# Substitutions in a minibinder against methylthioribulose-1-phosphate dehydratase

The target is a bacterial methylthioribulose-1-phosphate dehydratase.

Target sequence: MDVPAEVARQFQEVGRLLWEAGLVSSHGGNISVRLPDGRVVITCHGSMLGRLAPDDLVVLGEGSSSVAPSMDTALHQGIYAASPAGAVVHAHPRHAIALALAGEALRPRDLEGRHYLGEVVPVVARQEEVPAALTSHAIAVVAGHGSYARGDDLWQALQLTSILEESCQIIWLLRALG

Starting binder sequence: SPPHLTALQKQQRALRLLERLLRARGRGTAGDDSAADAEVHRLLDELTDDDSPDFKAYFAQFS

Every structure described here is a model of the binder with its target, and every binding outcome is predicted from those models rather than measured.

## 1. L to A at position 47

For the binder carrying L to A at position 47, the predicted association with the target is strongly favored over that of the starting design. With leucine at this site in helix 2, the binder cannot be placed reliably on the target. With alanine it takes up a defined position, although A47 only grazes target L111.

So slight a contact is unlikely to explain the gain. More plausibly, the larger leucine obstructs the fit, either against the target or among the binder's own helices. A47 is carried forward.

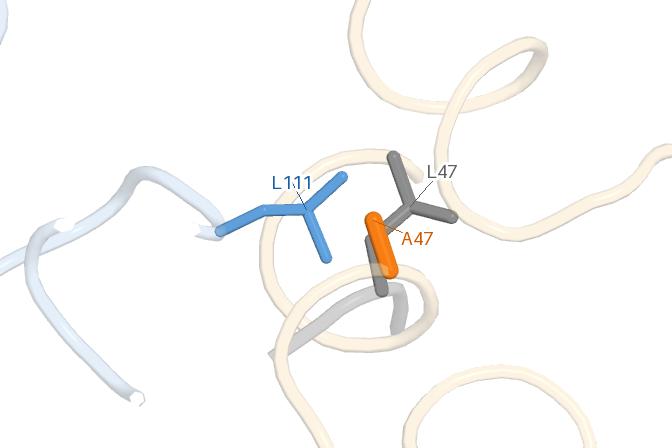
L to A at position 47, with the old side chain in gray, the new one in orange and target L111 in blue. The close-ups each come from a single predicted structure, whose polar contacts are dashed; a bond that most other predictions lack is treated as absent in the text.

## 2. D to Q at position 45

Against the best design so far, the variant with D to Q at position 45 loses heavily on predicted affinity. Binder D45, in helix 2, forms a salt bridge with target R109, whereas the glutamine variant has no dependable binding mode. Glutamine can form hydrogen bonds but has no negative charge, which suggests that the charge pair helps locate the binder. D45 stays.

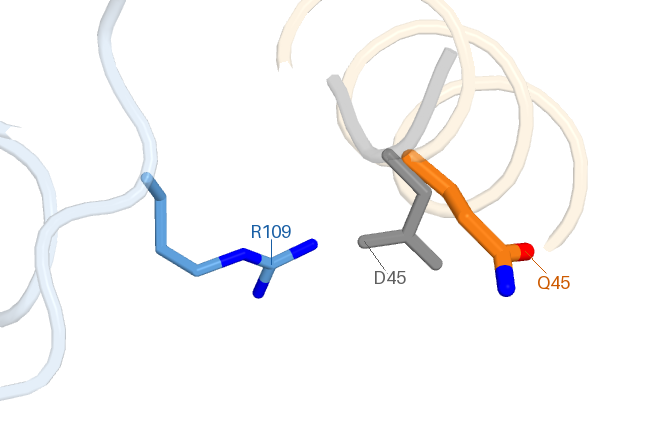
D to Q at position 45 beside target R109, with the variant laid onto the earlier design's pose.

## 3. L to K at position 15, D to E at position 37 and Y to F at position 58

When L to K at position 15, D to E at position 37 and Y to F at position 58 are put into the binder, predicted affinity falls sharply. Each position keeps its target partner: I170 for 15, L177 for 37 and L111 for 58. Binder V40, however, loses contact with target L177.

Lysine brings a charge to a nonpolar contact, glutamate lengthens an acidic side chain beside a leucine, and phenylanine lacks the tyrosine hydroxyl. Any of these could contribute, and none is kept.

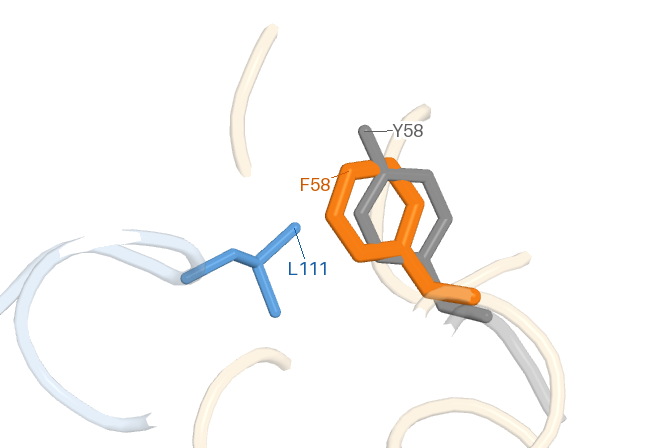
Y to F at position 58, shown with target L111.

## 4. Q to W at position 11

Per the model, Q to W at position 11 probably impairs recognition of the target severely. Binder Q11, in helix 1, lies against target D110 and L111 and forms a hydrogen bond to the L111 backbone. With tryptophan, the binder's placement becomes uncertain. The bulky, rigid ring likely cannot fit where the slender amide reaches the backbone. Q11 is retained.

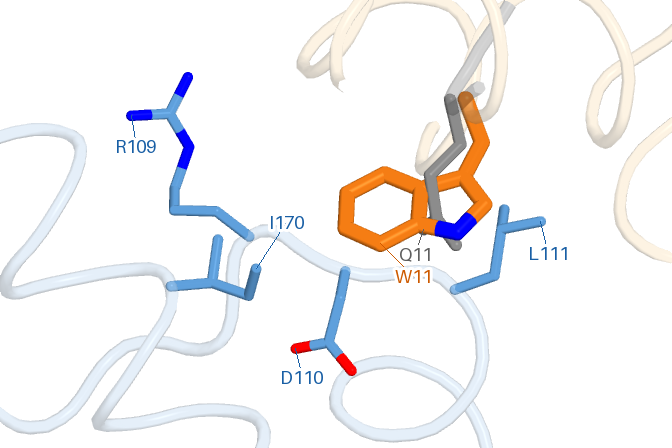
Q to W at position 11 among target R109, D110, L111 and I170.

## 5. A to S at position 7, L to I at position 8 and A to S at position 47

The design assessed here combines A to S at position 7, L to I at position 8 and A to S at position 47, and its predicted binding is far weaker than that of the best design so far. Beforehand, all three binder residues touch target L111, A47 only lightly. Afterward, no reliable complex emerges.

The serines add polar hydroxyls around a hydrophobic side chain, and isoleucine branches closer to the backbone than leucine does. The fit around target L111 may suffer from either kind of change, but their effects cannot be separated. All three substitutions are dropped.

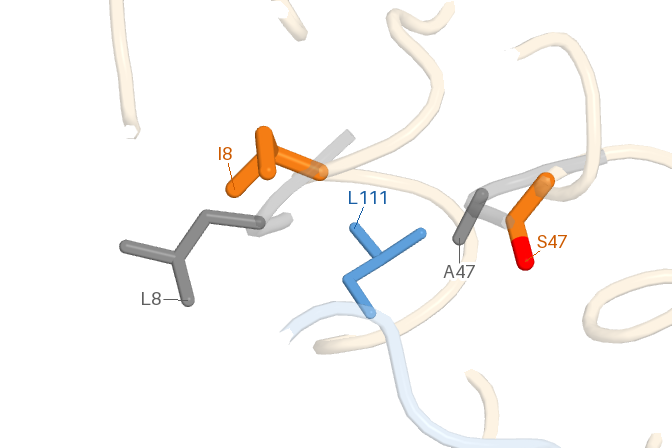
A to S at position 47 and L to I at position 8, shown with target L111.

## 6. D to A at position 37

The predicted effect of D to A at position 37 on binding is favorable. This helix 2 position rests against target L177 both before and after, so the difference seems to lie in chemistry. Aspartate gives up favorable interactions with water when it sits beside a leucine, while the methyl group of alanine suits a nonpolar neighbor. A37 joins A47 in the best design so far.

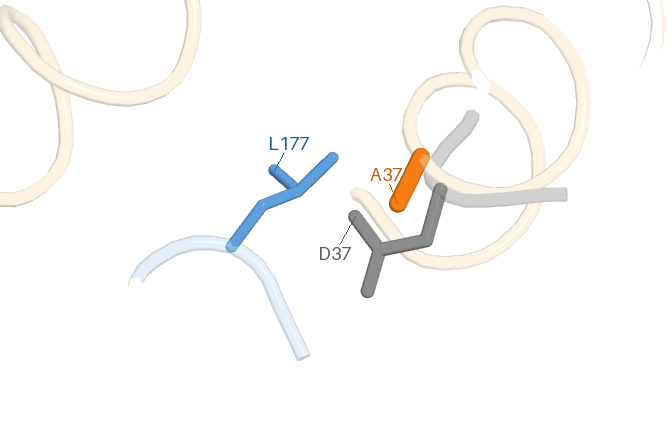
D to A at position 37 next to target L177.

## 7. T to Q at position 48

With T to Q at position 48, the modeled association is strongly disfavored relative to the best design so far. Binder T48, in helix 2, sits against target D110 and R114. Glutamine lies along target R109 and R114, forming hydrogen bonds to R114 and to the backbone of P108 and R109.

Helix 3 changes too. Binder F59 gains target Y116, but F55 loses target R114 and H115, and Y58 loses target L111. The longer side chain may make its hydrogen bonds at the expense of more valuable aromatic packing. The substitution is not kept.

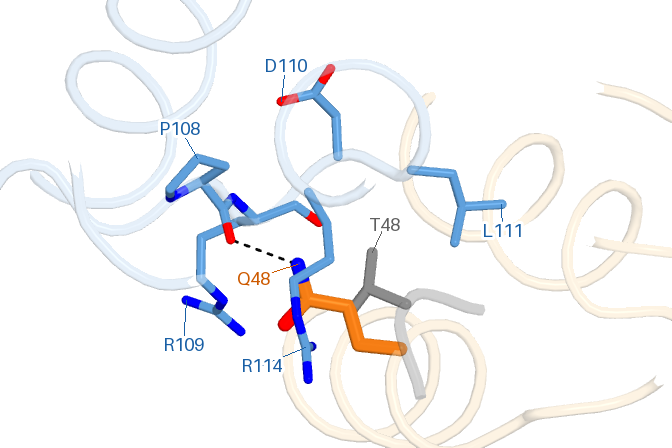
T to Q at position 48, with target P108, R109, D110, L111 and R114.

## 8. R to I at position 25

Compared with the best design so far, the variant with R to I at position 25 loses on predicted affinity. Binder R25, in helix 1, leans on target L177 and forms hydrogen bonds to the backbone of target A176 and L177. Isoleucine merely brushes A176, and binder A37 and V40 both lose contact with L177.

An isoleucine side chain cannot donate hydrogen bonds, and without them this end of the interface appears to loosen. R25 stays.

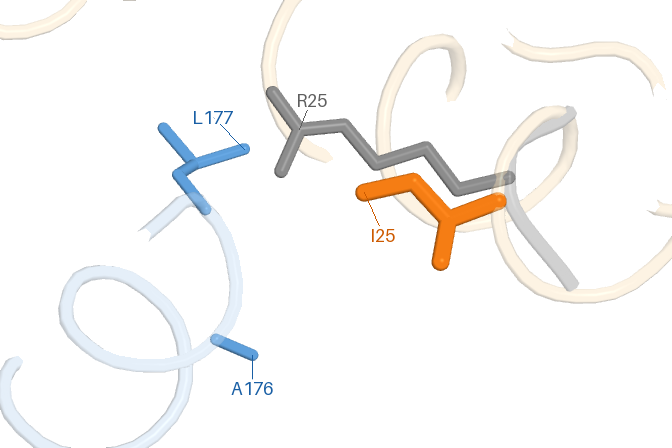
R to I at position 25 near target A176 and L177.

## 9. F to N at position 59

When F to N at position 59 goes into the binder, predicted affinity roughly holds. Binder F59, in helix 3, contacts target L111, E112 and H115. Asparagine keeps only H115, but adds a hydrogen bond to it. Elsewhere, binder F62 takes over from F55 against H115, and binder T48 gains target L111.

These new interactions may offset the loss of the ring. With no clear advantage to the substitution, F59 remains.

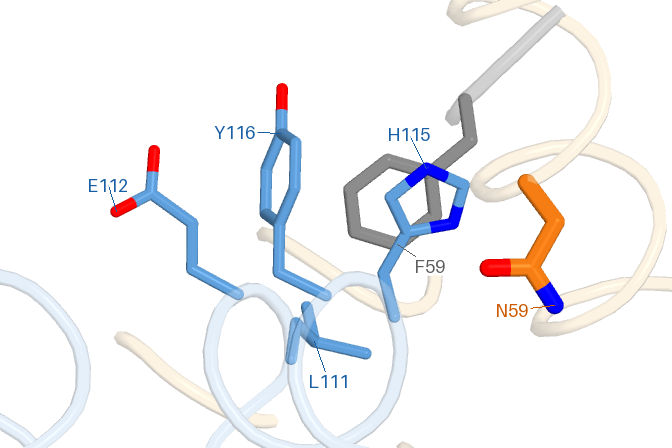
F to N at position 59, with target L111, E112, H115 and Y116.

## 10. L to F at position 15

According to the model, L to F at position 15 probably leaves recognition of the target intact. Leucine and phenylalanine both meet target I170 from helix 1, so the site seems to accept nonpolar side chains of different sizes. This is compatible with the poor result for the lysine-containing design 3, though it does not prove lysine responsible. L15 is retained.

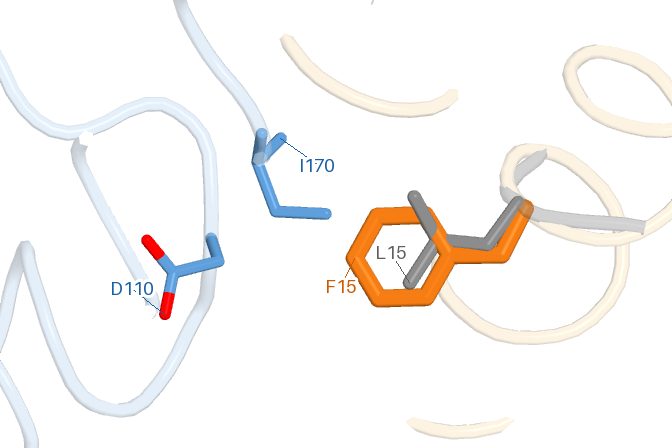
L to F at position 15, shown with target D110 and I170.

## 11. R to P at position 25, A to E at position 37 and F to D at position 59

This design carries R to P at position 25, A to E at position 37 and F to D at position 59, and its computed binding is much weaker than that of the best design so far. Binder P25 loses the arginine's backbone hydrogen bonds and makes no lasting target contact. E37 still touches target L177, but binder V40 no longer does. D59 exchanges the ring's packing for a hydrogen bond to target H115. Binder T48, F55 and F62 shift their contacts as in design 9, and binder D50 comes near the like charge of target E119.

Proline can distort a helix, and glutamate restores a charge beside target L177. Both are plausible costs, but the loss cannot be assigned to a single substitution. None is carried forward.

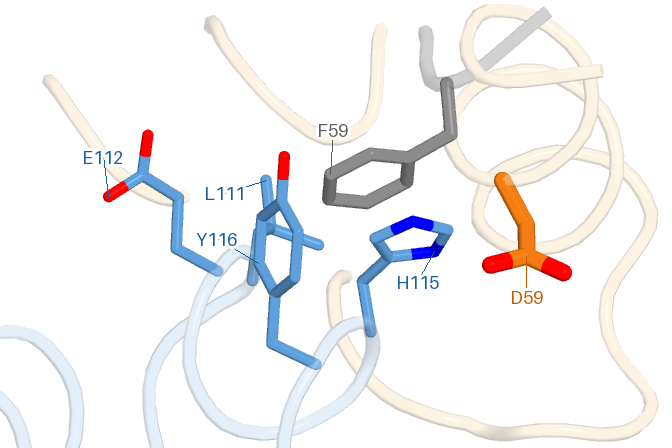
F to D at position 59 among target L111, E112, H115 and Y116.

## 12. L to Y at position 44

For L to Y at position 44, the predicted effect on binding is highly unfavorable. Binder L44, in helix 2, rests on target L174. Tyrosine keeps that contact and extends to target I170, which binder L15 then loses. The large ring seems to displace a neighbor that already covers this hydrophobic surface. L44 stays.

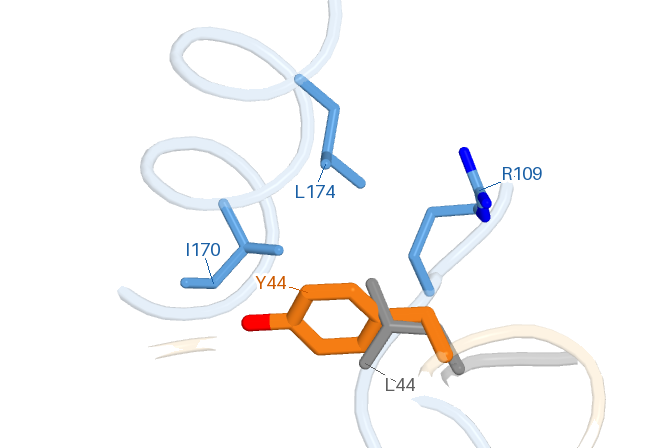
L to Y at position 44, with target R109, I170 and L174.

## 13. A to M at position 7

For the binder carrying A to M at position 7, predicted association is disfavored relative to the best design so far. Both residues contact target L111 from helix 1. With methionine, binder Y58 loses L111 while binder F59 gains target Y116. The longer side chain may crowd the cluster around L111 and nudge helix 3 aside. A7 is kept.

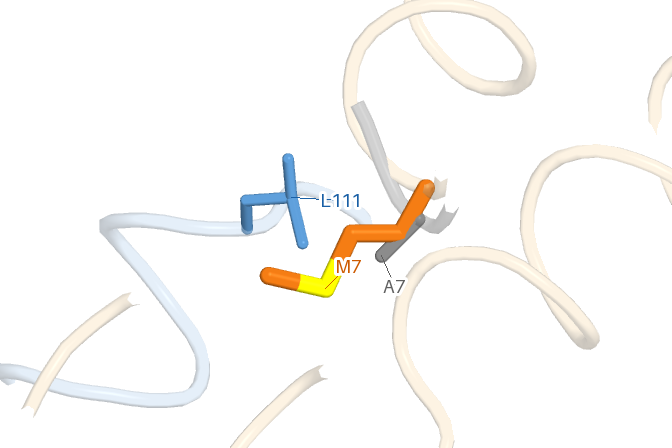
A to M at position 7 beside target L111.

## 14. L to A at position 18, T to A at position 48 and D to V at position 50

Against the best design so far, the variant with L to A at position 18, T to A at position 48 and D to V at position 50 wins on predicted affinity. In helix 1, binder L18 reaches target L173, L174 and L177, whereas A18 reaches only L173. Binder A48 keeps target D110 but gives up R114. In the binder's loop, the salt bridge from D50 to target R114 gives way to packing by V50. Binder L44 also gains target R109, and F59 gains target Y116.

The contacts alone do not explain why this trade pays. Smaller side chains may let the helices settle more closely, and valine can lie along the nonpolar stem of an arginine. No substitution can be credited individually, and all three are carried forward.

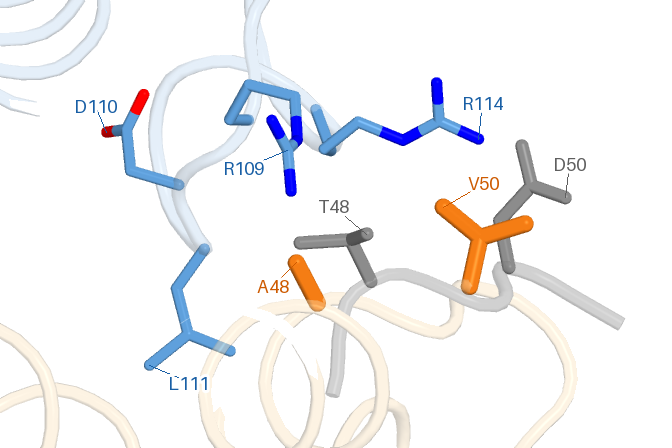
T to A at position 48 and D to V at position 50, with target R109, D110, L111 and R114.

## 15. V to G at position 40

When V to G at position 40 is introduced, predicted affinity falls steeply. Binder V40, in helix 2, sits against target L177, which glycine scarcely reaches. Binder L22 also loses L177. Binder A18 and H41 gain contact with that leucine, and R25 gains a hydrogen bond to the target A176 backbone, but these evidently do not compensate. Glycine probably both removes useful hydrophobic surface and makes the helix less stable. V40 stays.

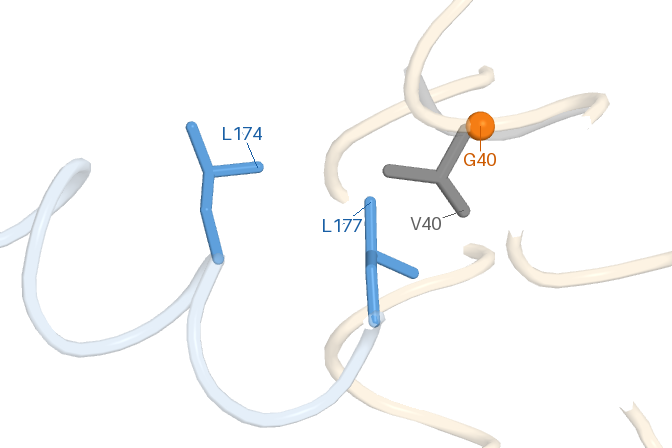
V to G at position 40 near target L174 and L177.

## 16. R to I at position 25

Per the model, R to I at position 25, now made in design 14, probably impairs recognition of the target greatly. Here binder R25 lies against target L177 and forms a hydrogen bond to its backbone. With isoleucine, no trustworthy binding mode is found. The direction agrees with design 8 and the loss is larger, perhaps because the binder now depends more on this anchor. R25 is retained.

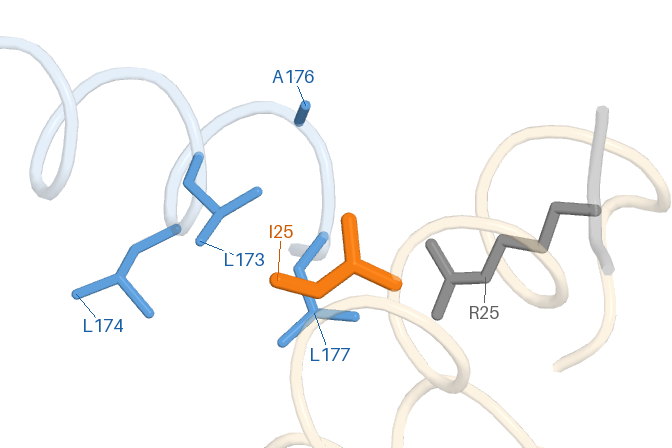
R to I at position 25, with the variant laid onto the earlier design's pose beside target L173, L174, A176 and L177.

## The best design and what the target favors

Design 14 is the best overall, with a confidently modeled interface and far better predicted binding than the starting design. It differs from the start by alanines at positions 18, 37, 47 and 48 and valine at position 50.

Final binder sequence: SPPHLTALQKQQRALRLAERLLRARGRGTAGDDSAAAAEVHRLLDEAADVDSPDFKAYFAQFS

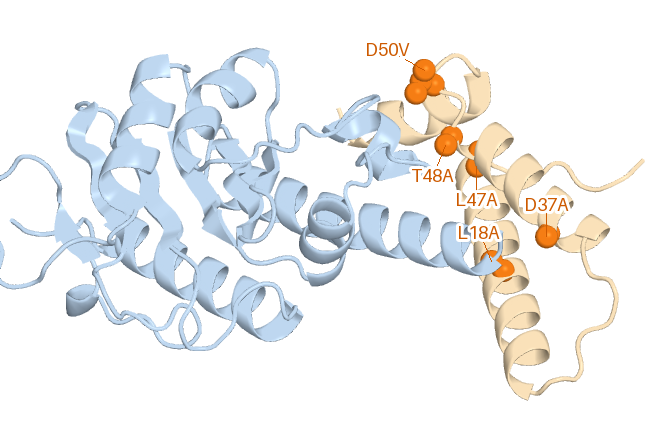
The whole final complex, with the target in pale blue, the binder in pale orange and the side chains that differ from the start as orange spheres.

The predictions favor nonpolar cover for two parts of the target. Around the target's L111 to Y116 stretch, binder A7 and L8 work with the aromatic F55, Y58 and F59. Along the target's helical face of I170, L173, L174 and L177, the cover comes mainly from binder L15, A18, L21, L22, A37, V40 and L44. There is some latitude, since phenylalanine at 15 and asparagine at 59 each leave predicted binding about the same.

They also favor keeping the binder's polar anchors: Q11 for the backbone of target L111, R25 for the backbone of target L177, and the negative charge of D45 for target R109. Small side chains do best at binder positions 7, 37 and 47, while A18, A48 and V50 are supported only as a set.

The predictions argue against extra bulk at binder positions 7, 11, 44, 47 and 48, an acidic residue at 37, and glycine at 40. In these models, a side chain that reaches new target residues is a poor bargain if it disturbs the packing already in place around target L111 or I170.